# Supplementary Note: A Nanobody Interface on a DUF2267 Domain Protein

## The starting design and how it sat

The starting design was a nanobody of 122 residues, posed against a DUF2267 domain-containing protein from Alphaproteobacteria. Swaps were tried in sequence, each on the best design so far, here called the working design. Every effect was inferred by comparing the interface scores that a structure prediction model gave to the two designs. Structures and outcomes alike were therefore computed, not measured, and whether any of these designs binds in reality is unknown. Residues are numbered sequentially along each chain shown, not by an antibody scheme.

Target sequence: MSETQVSALDHTVQETNVWLKELAEDHALGDRPHAYSALRAVLHALRDRLEPEQAVHLGAQLPLLVRGIYYAGWRPADTPDVTRRLDDFEARIAQELFQGFRMDPEATARAVFALMWHRLDFNEIAKVVAELPLPLRALWPEAAQSLAQARAGE

Starting nanobody sequence: QVQLQESGGGLVQAGGSLRLSCAASGNIYRILVMGWYRQAPGKERELVAGITSGGNTNYADSVKGRFTISRDNAKNTVYLQMNSLKPEDTAVYYCAVLARLRGPNRRWYGYWGQGTQVTVSS

Predicted complex (target, then binder):
Amino acid sequence: MSETQVSALDHTVQETNVWLKELAEDHALGDRPHAYSALRAVLHALRDRLEPEQAVHLGAQLPLLVRGIYYAGWRPADTPDVTRRLDDFEARIAQELFQGFRMDPEATARAVFALMWHRLDFNEIAKVVAELPLPLRALWPEAAQSLAQARAGE
Amino acid sequence: QVQLQESGGGLVQAGGSLRLSCAASGNIYRILVMGWYRQAPGKERELVAGITSGGNTNYADSVKGRFTISRDNAKNTVYLQMNSLKPEDTAVYYCAVLARLRGPNRRWYGYWGQGTQVTVSS
Repeated sequence: MSETQVSALDHTVQETNVWLKELAEDHALGDRPHAYSALRAVLHALRDRLEPEQAVHLGAQLPLLVRGIYYAGWRPADTPDVTRRLDDFEARIAQELFQGFRMDPEATARAVFALMWHRLDFNEIAKVVAELPLPLRALWPEAAQSLAQARAGE
Repeated sequence: QVQLQESGGGLVQAGGSLRLSCAASGNIYRILVMGWYRQAPGKERELVAGITSGGNTNYADSVKGRFTISRDNAKNTVYLQMNSLKPEDTAVYYCAVLARLRGPNRRWYGYWGQGTQVTVSS
């Protein structure tokens, strides 16, 4: 999409396409529609596990259009989801994936978290990871887990 | 390997009810999601209803208020109670599960039933 005559809108579309390309190509999430579904489902599942204040802080780090995807349908009064099991988190992702029985929700979460670690501020990701139950932390890249653990020791 | 056995389809008059069942068997460690899809002639397969291992449900807008999904975790069985049936509900209904097998492979795989025909006459 070009020539909205608003550079911020043009930029966020381009940036979102870069995110979807990385998911599709570098993380083997199929094509752009599958990558979009993966991104949406994982962001929603993550958002719903964070305290509302932390969810807002994470949202502030996202590209403008991705932020809109992230906030879609959010019910802050129902957050945080206090379940601690990995299976519960993965079920939330699988429920949202509209063609999801061929997409592994765990692999999908790992792909999106790797993307977020790559694209977003390391310190902000470490804060997010530190808030999660231990089984969910294991879905993040090892470097993100290590930084979150080091910050918890401070 | 997982086998899905569907039952409960058939012919019914508009306004009637049917209850579909699907039992999953095989070398199953865990089932994360179970659900029902349907496909009418000439149309794409669509999600009808899904239920997670924790009991959370979701429905297609076209069936909300008329269909109820439930599961019996002890029997690895999912049910679809279909009330107030309409001719538009006519389709092959497929059971689907997302499951992990016993053994070292920790991946989730999708499995489909063979389908059961539901026909709603006017």

In the starting pose, the nanobody covered a helical stretch of the target from D87 to F101, the loop that follows it (R102 to D104), and the start of the next helix at P105 and E106. In CDR1, R30 formed a salt bridge with the target's D87 but also lay near its like-charged R85, L32 rested against D87, E90 and A91, and V33 met F101. CDR2 contributed T52, T57 and N58 around Q95. In CDR3, A96 and L98 touched F101, R100 paired with E106, and W108 hydrogen-bonded to E90 while lying over D104 and P105.

## The end of CDR3

G110T is expected to weaken binding, and by a large margin. G110 sits late in CDR3, where its backbone shared a hydrogen bond with the backbone of the target's F101. With T110 the model settled on no pose firm enough to read contacts from. Threonine brings a branched side chain to a spot that had none, and the added bulk may not have been accommodated. The starting design remained the working design.

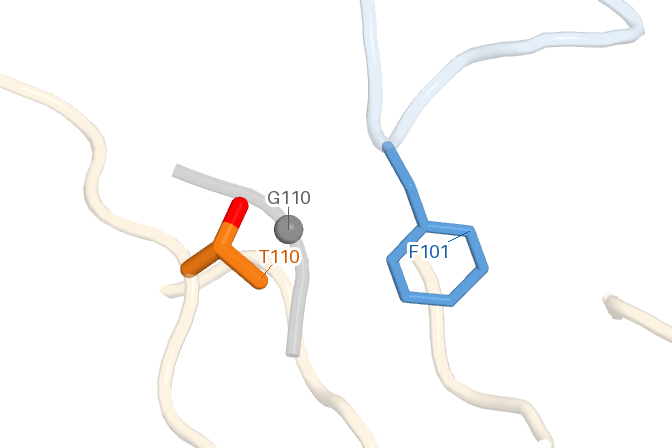
G110T near the target's F101, with the old side chain in gray, the new one in orange and the target in blue. Only one of the repeated predictions is pictured each time, with dashes for its possible hydrogen bonds; the text follows the consensus of the predictions, so the two can differ.

## CDR1 and CDR2 over the helix

Basically, V33M + V97I pushed predicted binding nowhere. V33, in CDR1, had touched the target's F101; M33 reached A94 and F98 as well. The CDR3 residue at 97 stayed at the edge of F101 either way. Two framework residues also gained contacts with F98, Y37 by a hydrogen bond to its backbone and L47 by packing. Why these additions brought no net gain is not evident from the contacts. Neither swap was carried forward.

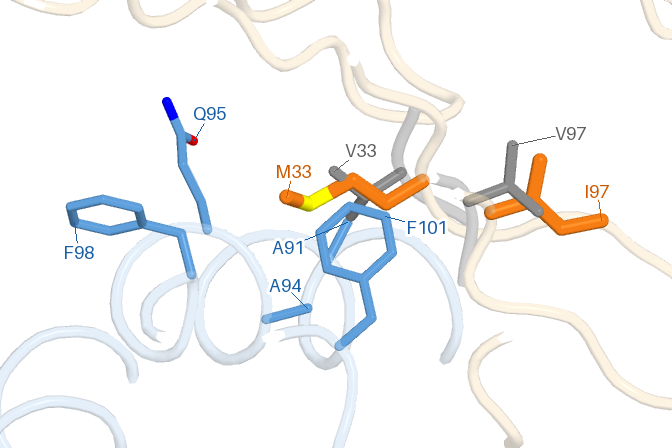
V33M + V97I, with the target's A91, A94, Q95, F98 and F101 drawn.

The binder bearing G54S outperformed the working design in the model by a plain margin. G54, in CDR2, had no steady contact with the target, whereas S54 formed a hydrogen bond with D88. A small polar side chain plausibly suits an acidic neighbor that glycine could not engage. G54S was carried forward.

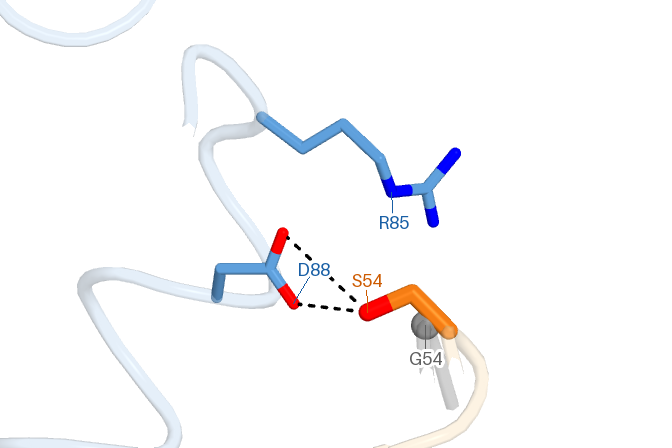
G54S beside the target's R85 and D88, with the old binder laid onto the new pose.

The R30L + G50R variant was scored, and the computed verdict was detrimental, heavily so. R30 had held its salt bridge with the target's D87, and G50, in CDR2, had only grazed Q95. The new pose was too uncertain to show what replaced these contacts. Leucine carries no charge to pair with D87, which may account for part of the loss, but arginine arrived at position 50 in the same design and the two effects cannot be separated. The working design still differed from the start by G54S alone.

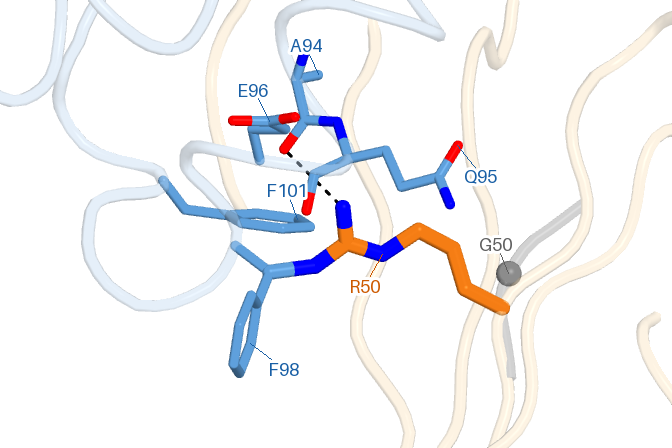
G50R, from the design that also carried R30L, with the target's A94, Q95, E96, F98 and F101 drawn.

It was through S54G + N56T that the binder was next modified, and its predicted affinity for the target fell by a plain margin. Both CDR2 residues had hydrogen-bonded to the target's D88. G54 made no steady contact, and T56 lay only at the fringe of Q95. Elsewhere, V33 lost its contact with Q95, and W108 lost a backbone hydrogen bond to D104. Losing both polar partners of D88 at once is a likely cause, though the pair does not show which mattered more. S54 and N56 stayed.

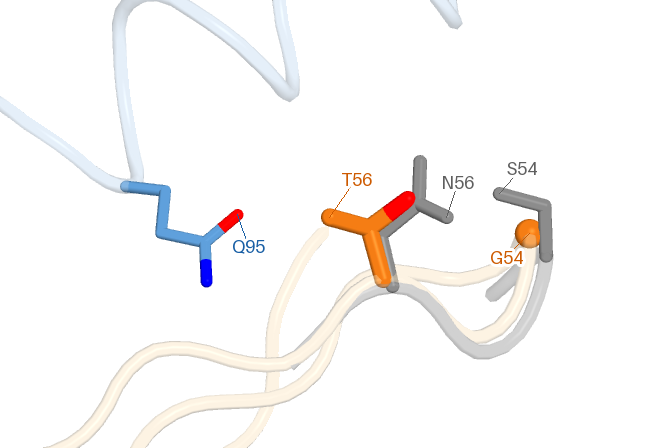
S54G + N56T near the target's Q95, with the old binder laid onto the new pose.

Introducing L32F + G50L was predicted to lower binding to the target, and the drop was large. L32 had nestled against D87, E90 and A91, while G50 had skirted Q95. Neither replacement could be placed with confidence. Both new side chains are larger than the old ones, so crowding is a reasonable guess, but the design cannot say at which position. The working design was unchanged.

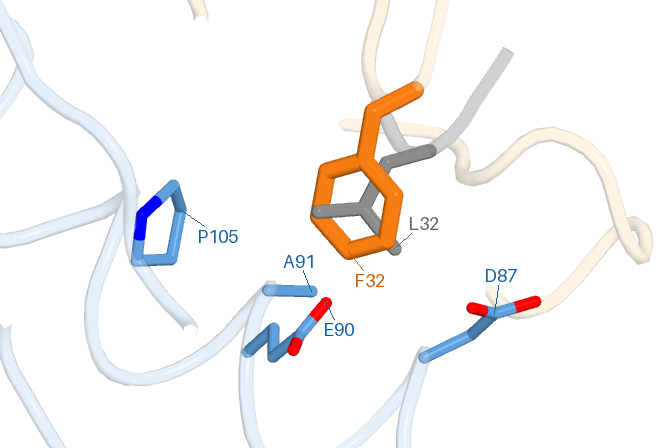
L32F, from the design that also carried G50L, with the target's D87, E90, A91 and P105 drawn.

## CDR1 at the charged end of the helix

R30K + M34W is expected to improve binding, by a plain margin. K30 kept the salt bridge with the target's D87 and the awkward closeness to R85. Position 34, also in CDR1, made no steady target contact as methionine or as tryptophan, and V33 gave up its contact with Q95. The contacts therefore do not explain the gain; any benefit of W34 would have to be indirect, perhaps through packing within the nanobody. Both swaps were carried forward together, joining G54S.

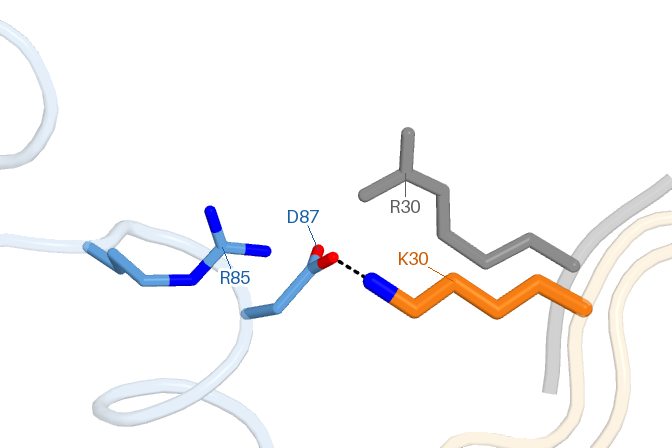
R30K, from the design that also carried M34W, beside the target's R85 and D87.

Basically, L32V + G35A pushed predicted binding downward, and far. L32 had covered D87, E90 and A91, and G35, deeper in CDR1, had only brushed F101. No reliable pose emerged for the new pair. Valine is shorter than leucine and may have filled the site by the helix less well, but G35A could equally have contributed. Both original residues were retained.

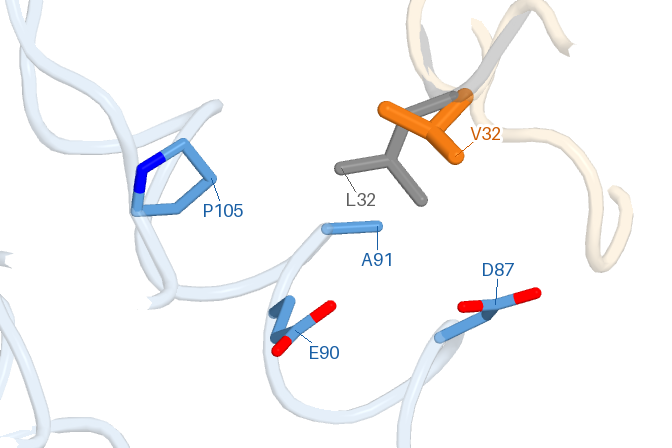
L32V, from the design that also carried G35A, laid onto the earlier design's pose, with the target's D87, E90, A91 and P105 drawn.

The binder bearing L32I underperformed the working design in the model, by a plain margin. Here the swap stood alone. I32 still lay against E90 and A91 but lost D87, and the hydrogen bond between S54 and D88 disappeared as well. Isoleucine is as greasy as leucine but branches closer to the backbone, so side-chain shape seems to have mattered here. L32 remained.

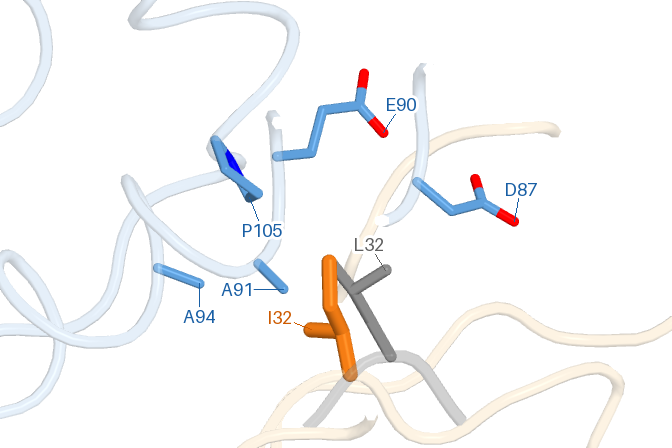
L32I, with the target's D87, E90, A91, A94 and P105 drawn.

## CDR1 alongside CDR2 and CDR3

The V33Y + S54G variant was scored, and the computed verdict was detrimental, by a plain margin. V33 had touched the target's A91 and F101; Y33 kept F101 but exchanged A91 for Q95. At position 54, the hydrogen bond with D88 gave way to a glancing contact. Tyrosine is much bulkier than valine and may have fitted poorly beside A91, although this design alone could not rule out the glycine as the cause. The working design kept V33 and S54.

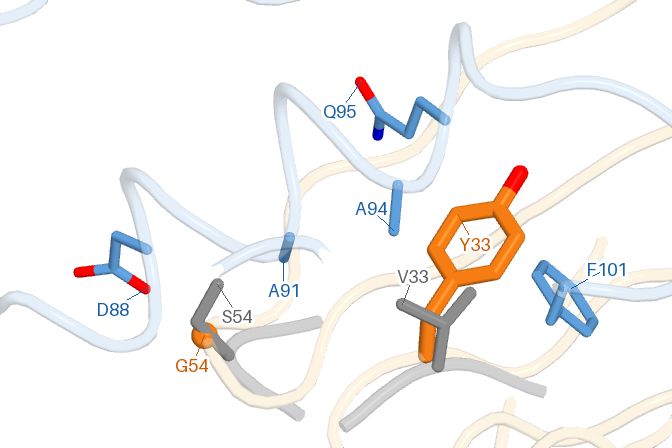
V33Y + S54G, with the target's D88, A91, A94, Q95 and F101 drawn.

It was through L32I + A96L that the binder was modified next, and its predicted affinity fell sharply. L32 had its usual place against D87, E90 and A91, and A96, in CDR3, had touched F101. The resulting pose was too poorly defined to read. L32I alone had cost less in the same working design, so A96L probably added to the damage, perhaps because leucine is larger than alanine. Neither swap was kept.

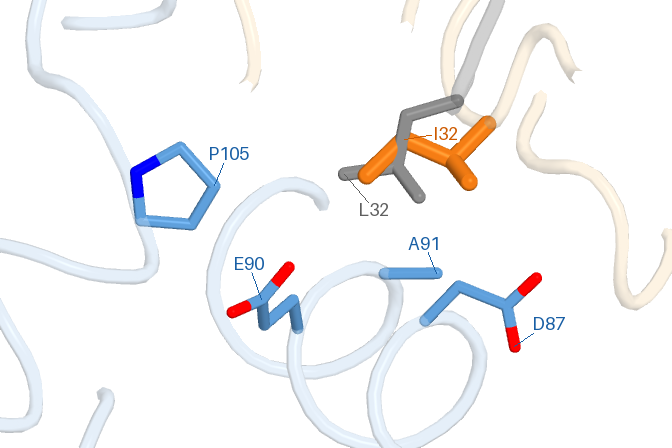
L32I, from the design that also carried A96L, with the target's D87, E90, A91 and P105 drawn.

Introducing S54G by itself was predicted to leave binding to the target intact. The serine's hydrogen bond with D88 was lost, and G54 merely skimmed that residue. The bond was evidently worth little in this setting, although gaining it had accompanied an improvement earlier, before K30 and W34 were present. The result also shifts suspicion for the V33Y + S54G loss toward the tyrosine. S54 stayed in the working design.

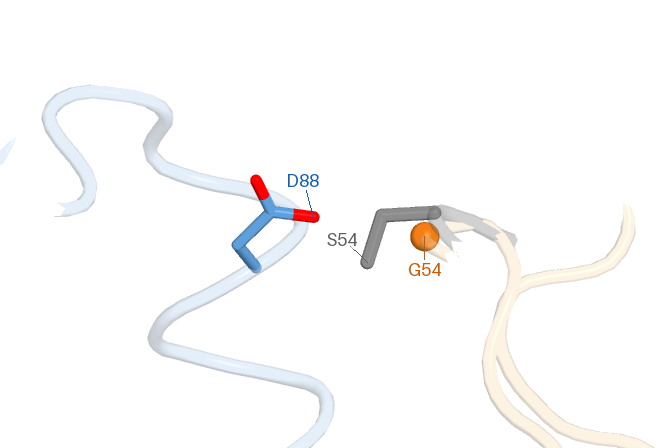
S54G beside the target's D88.

V33A + R107N is expected to weaken binding, by a large margin. A33 kept contact with the target's F101 but lost A91. In CDR3, position 107 stayed at the margin of D104 with either side chain, and N58 lost its hydrogen bond to Q95. Alanine offers less greasy surface than valine, which may be part of the reason, but R107N also removed a positive charge near acidic D104. The shares cannot be divided, and both original residues stayed.

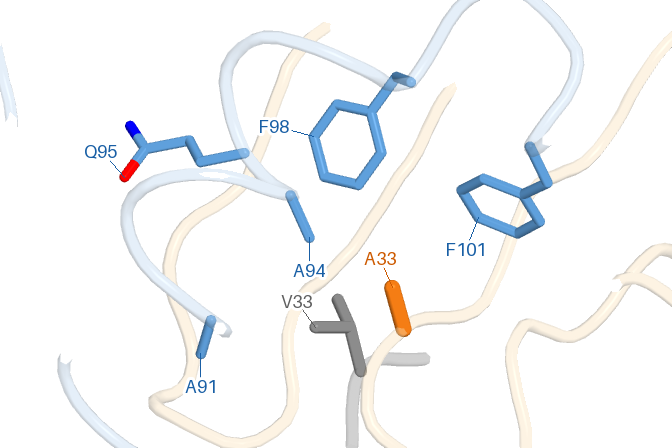
V33A, from the design that also carried R107N, with the target's A91, A94, Q95, F98 and F101 drawn.

## The CDR3 tip and its tryptophan

Basically, L98D pushed predicted binding upward, by a plain margin. L98 had rested on the target's F101 and P105. D98 instead touched F98 and formed a salt bridge with R102, and the whole pose shifted. V33 moved from F101 to A94 and F98, and Y37 gained a hydrogen bond to the backbone of F98. The contacts of A96 with F101 and of S54 with D88 were lost. Pairing opposite charges at R102 is the likeliest source of the gain, though the shift altered much else. L98D was carried forward.

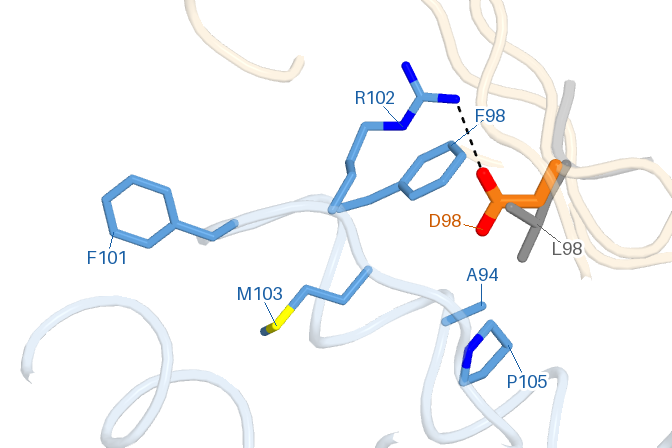
L98D, with the target's A94, F98, F101, R102, M103 and P105 drawn.

The binder bearing W108F underperformed the working design in the model by a wide margin. W108 had hydrogen-bonded to the target's E90 and covered D104 and P105. With F108, no trustworthy pose was found. Phenylalanine is aromatic too, but it is smaller and has no polar group with which to hydrogen-bond to E90, a probable reason for the loss. W108 was retained.

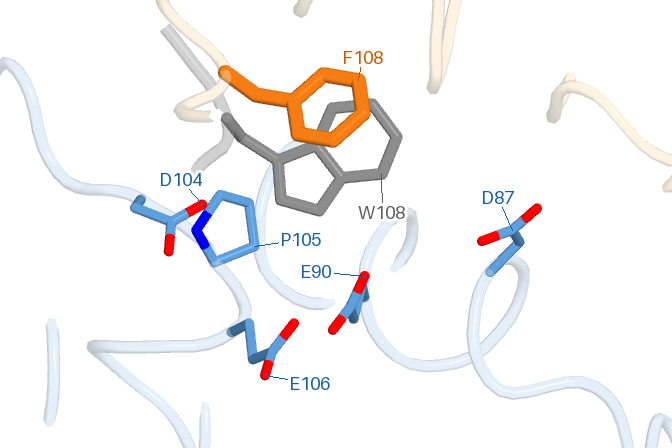
W108F, with the target's D87, E90, D104, P105 and E106 drawn.

## CDR1 and the R85–D87 pair

The K30R variant was scored, and the computed verdict was detrimental, by a large margin. Both side chains lay against the target's D87, formed a salt bridge with it and sat close to like-charged R85. The listed contacts were the same, so they do not explain the size of the drop. K30 stayed.

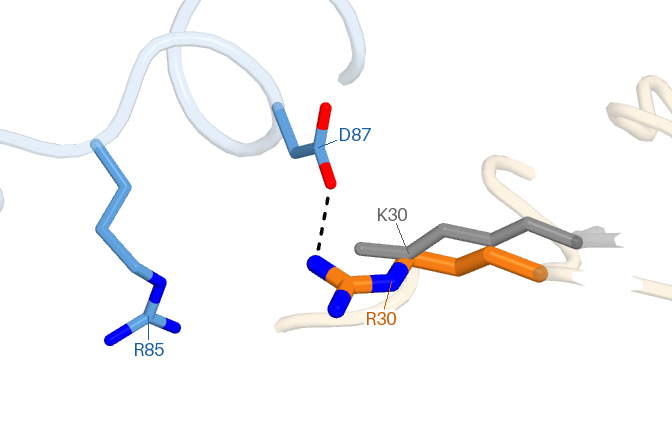
K30R beside the target's R85 and D87.

## The final interface

The best design overall carried G54S, R30K, M34W and L98D, and it was predicted to be far better than the starting design.

Final nanobody sequence: QVQLQESGGGLVQAGGSLRLSCAASGNIYKILVWGWYRQAPGKERELVAGITSSGNTNYADSVKGRFTISRDNAKNTVYLQMNSLKPEDTAVYYCAVDARLRGPNRRWYGYWGQGTQVTVSS

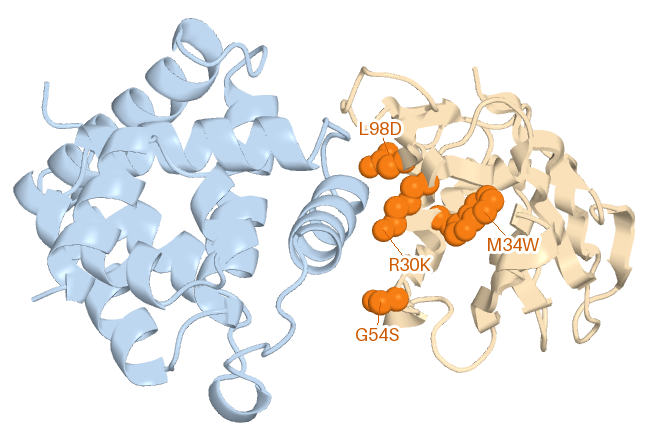
The whole final complex, with the target in pale blue, the binder in pale orange and the side chains that differ from the start as orange spheres.

## What this target wants from a binder

The predictions favor a binder that lays a small greasy patch along the helix from D87 to Q99 and surrounds it with well-placed charges. At position 32, leucine is the side chain to keep: isoleucine alone cost binding, and valine and phenylalanine appeared only in losing pairs. Position 33 seems to want a modest greasy side chain. Valine served well and methionine was tolerated alongside V97I, while tyrosine looked harmful and alanine fell within a pair that lost heavily.

Charge should answer charge. At position 30, lysine against D87 was favored over arginine in the final setting, for reasons the contacts do not reveal, and leucine appeared only in a losing pair. At position 98, aspartate facing R102 was favored over leucine. R100 paired with E106 throughout, but was never varied.

W108 should stay, since even phenylalanine was predicted to be a poor substitute beside E90, D104 and P105. G110 should not become threonine. Caution is also sensible at G50, where arginine and leucine both appeared in heavily losing pairs, and at A96, where leucine probably did harm. Serine at position 54 is a reasonable but minor choice, since its value depended on the rest of the design. W34 came in with K30 and was never tested alone, so its own contribution remains open.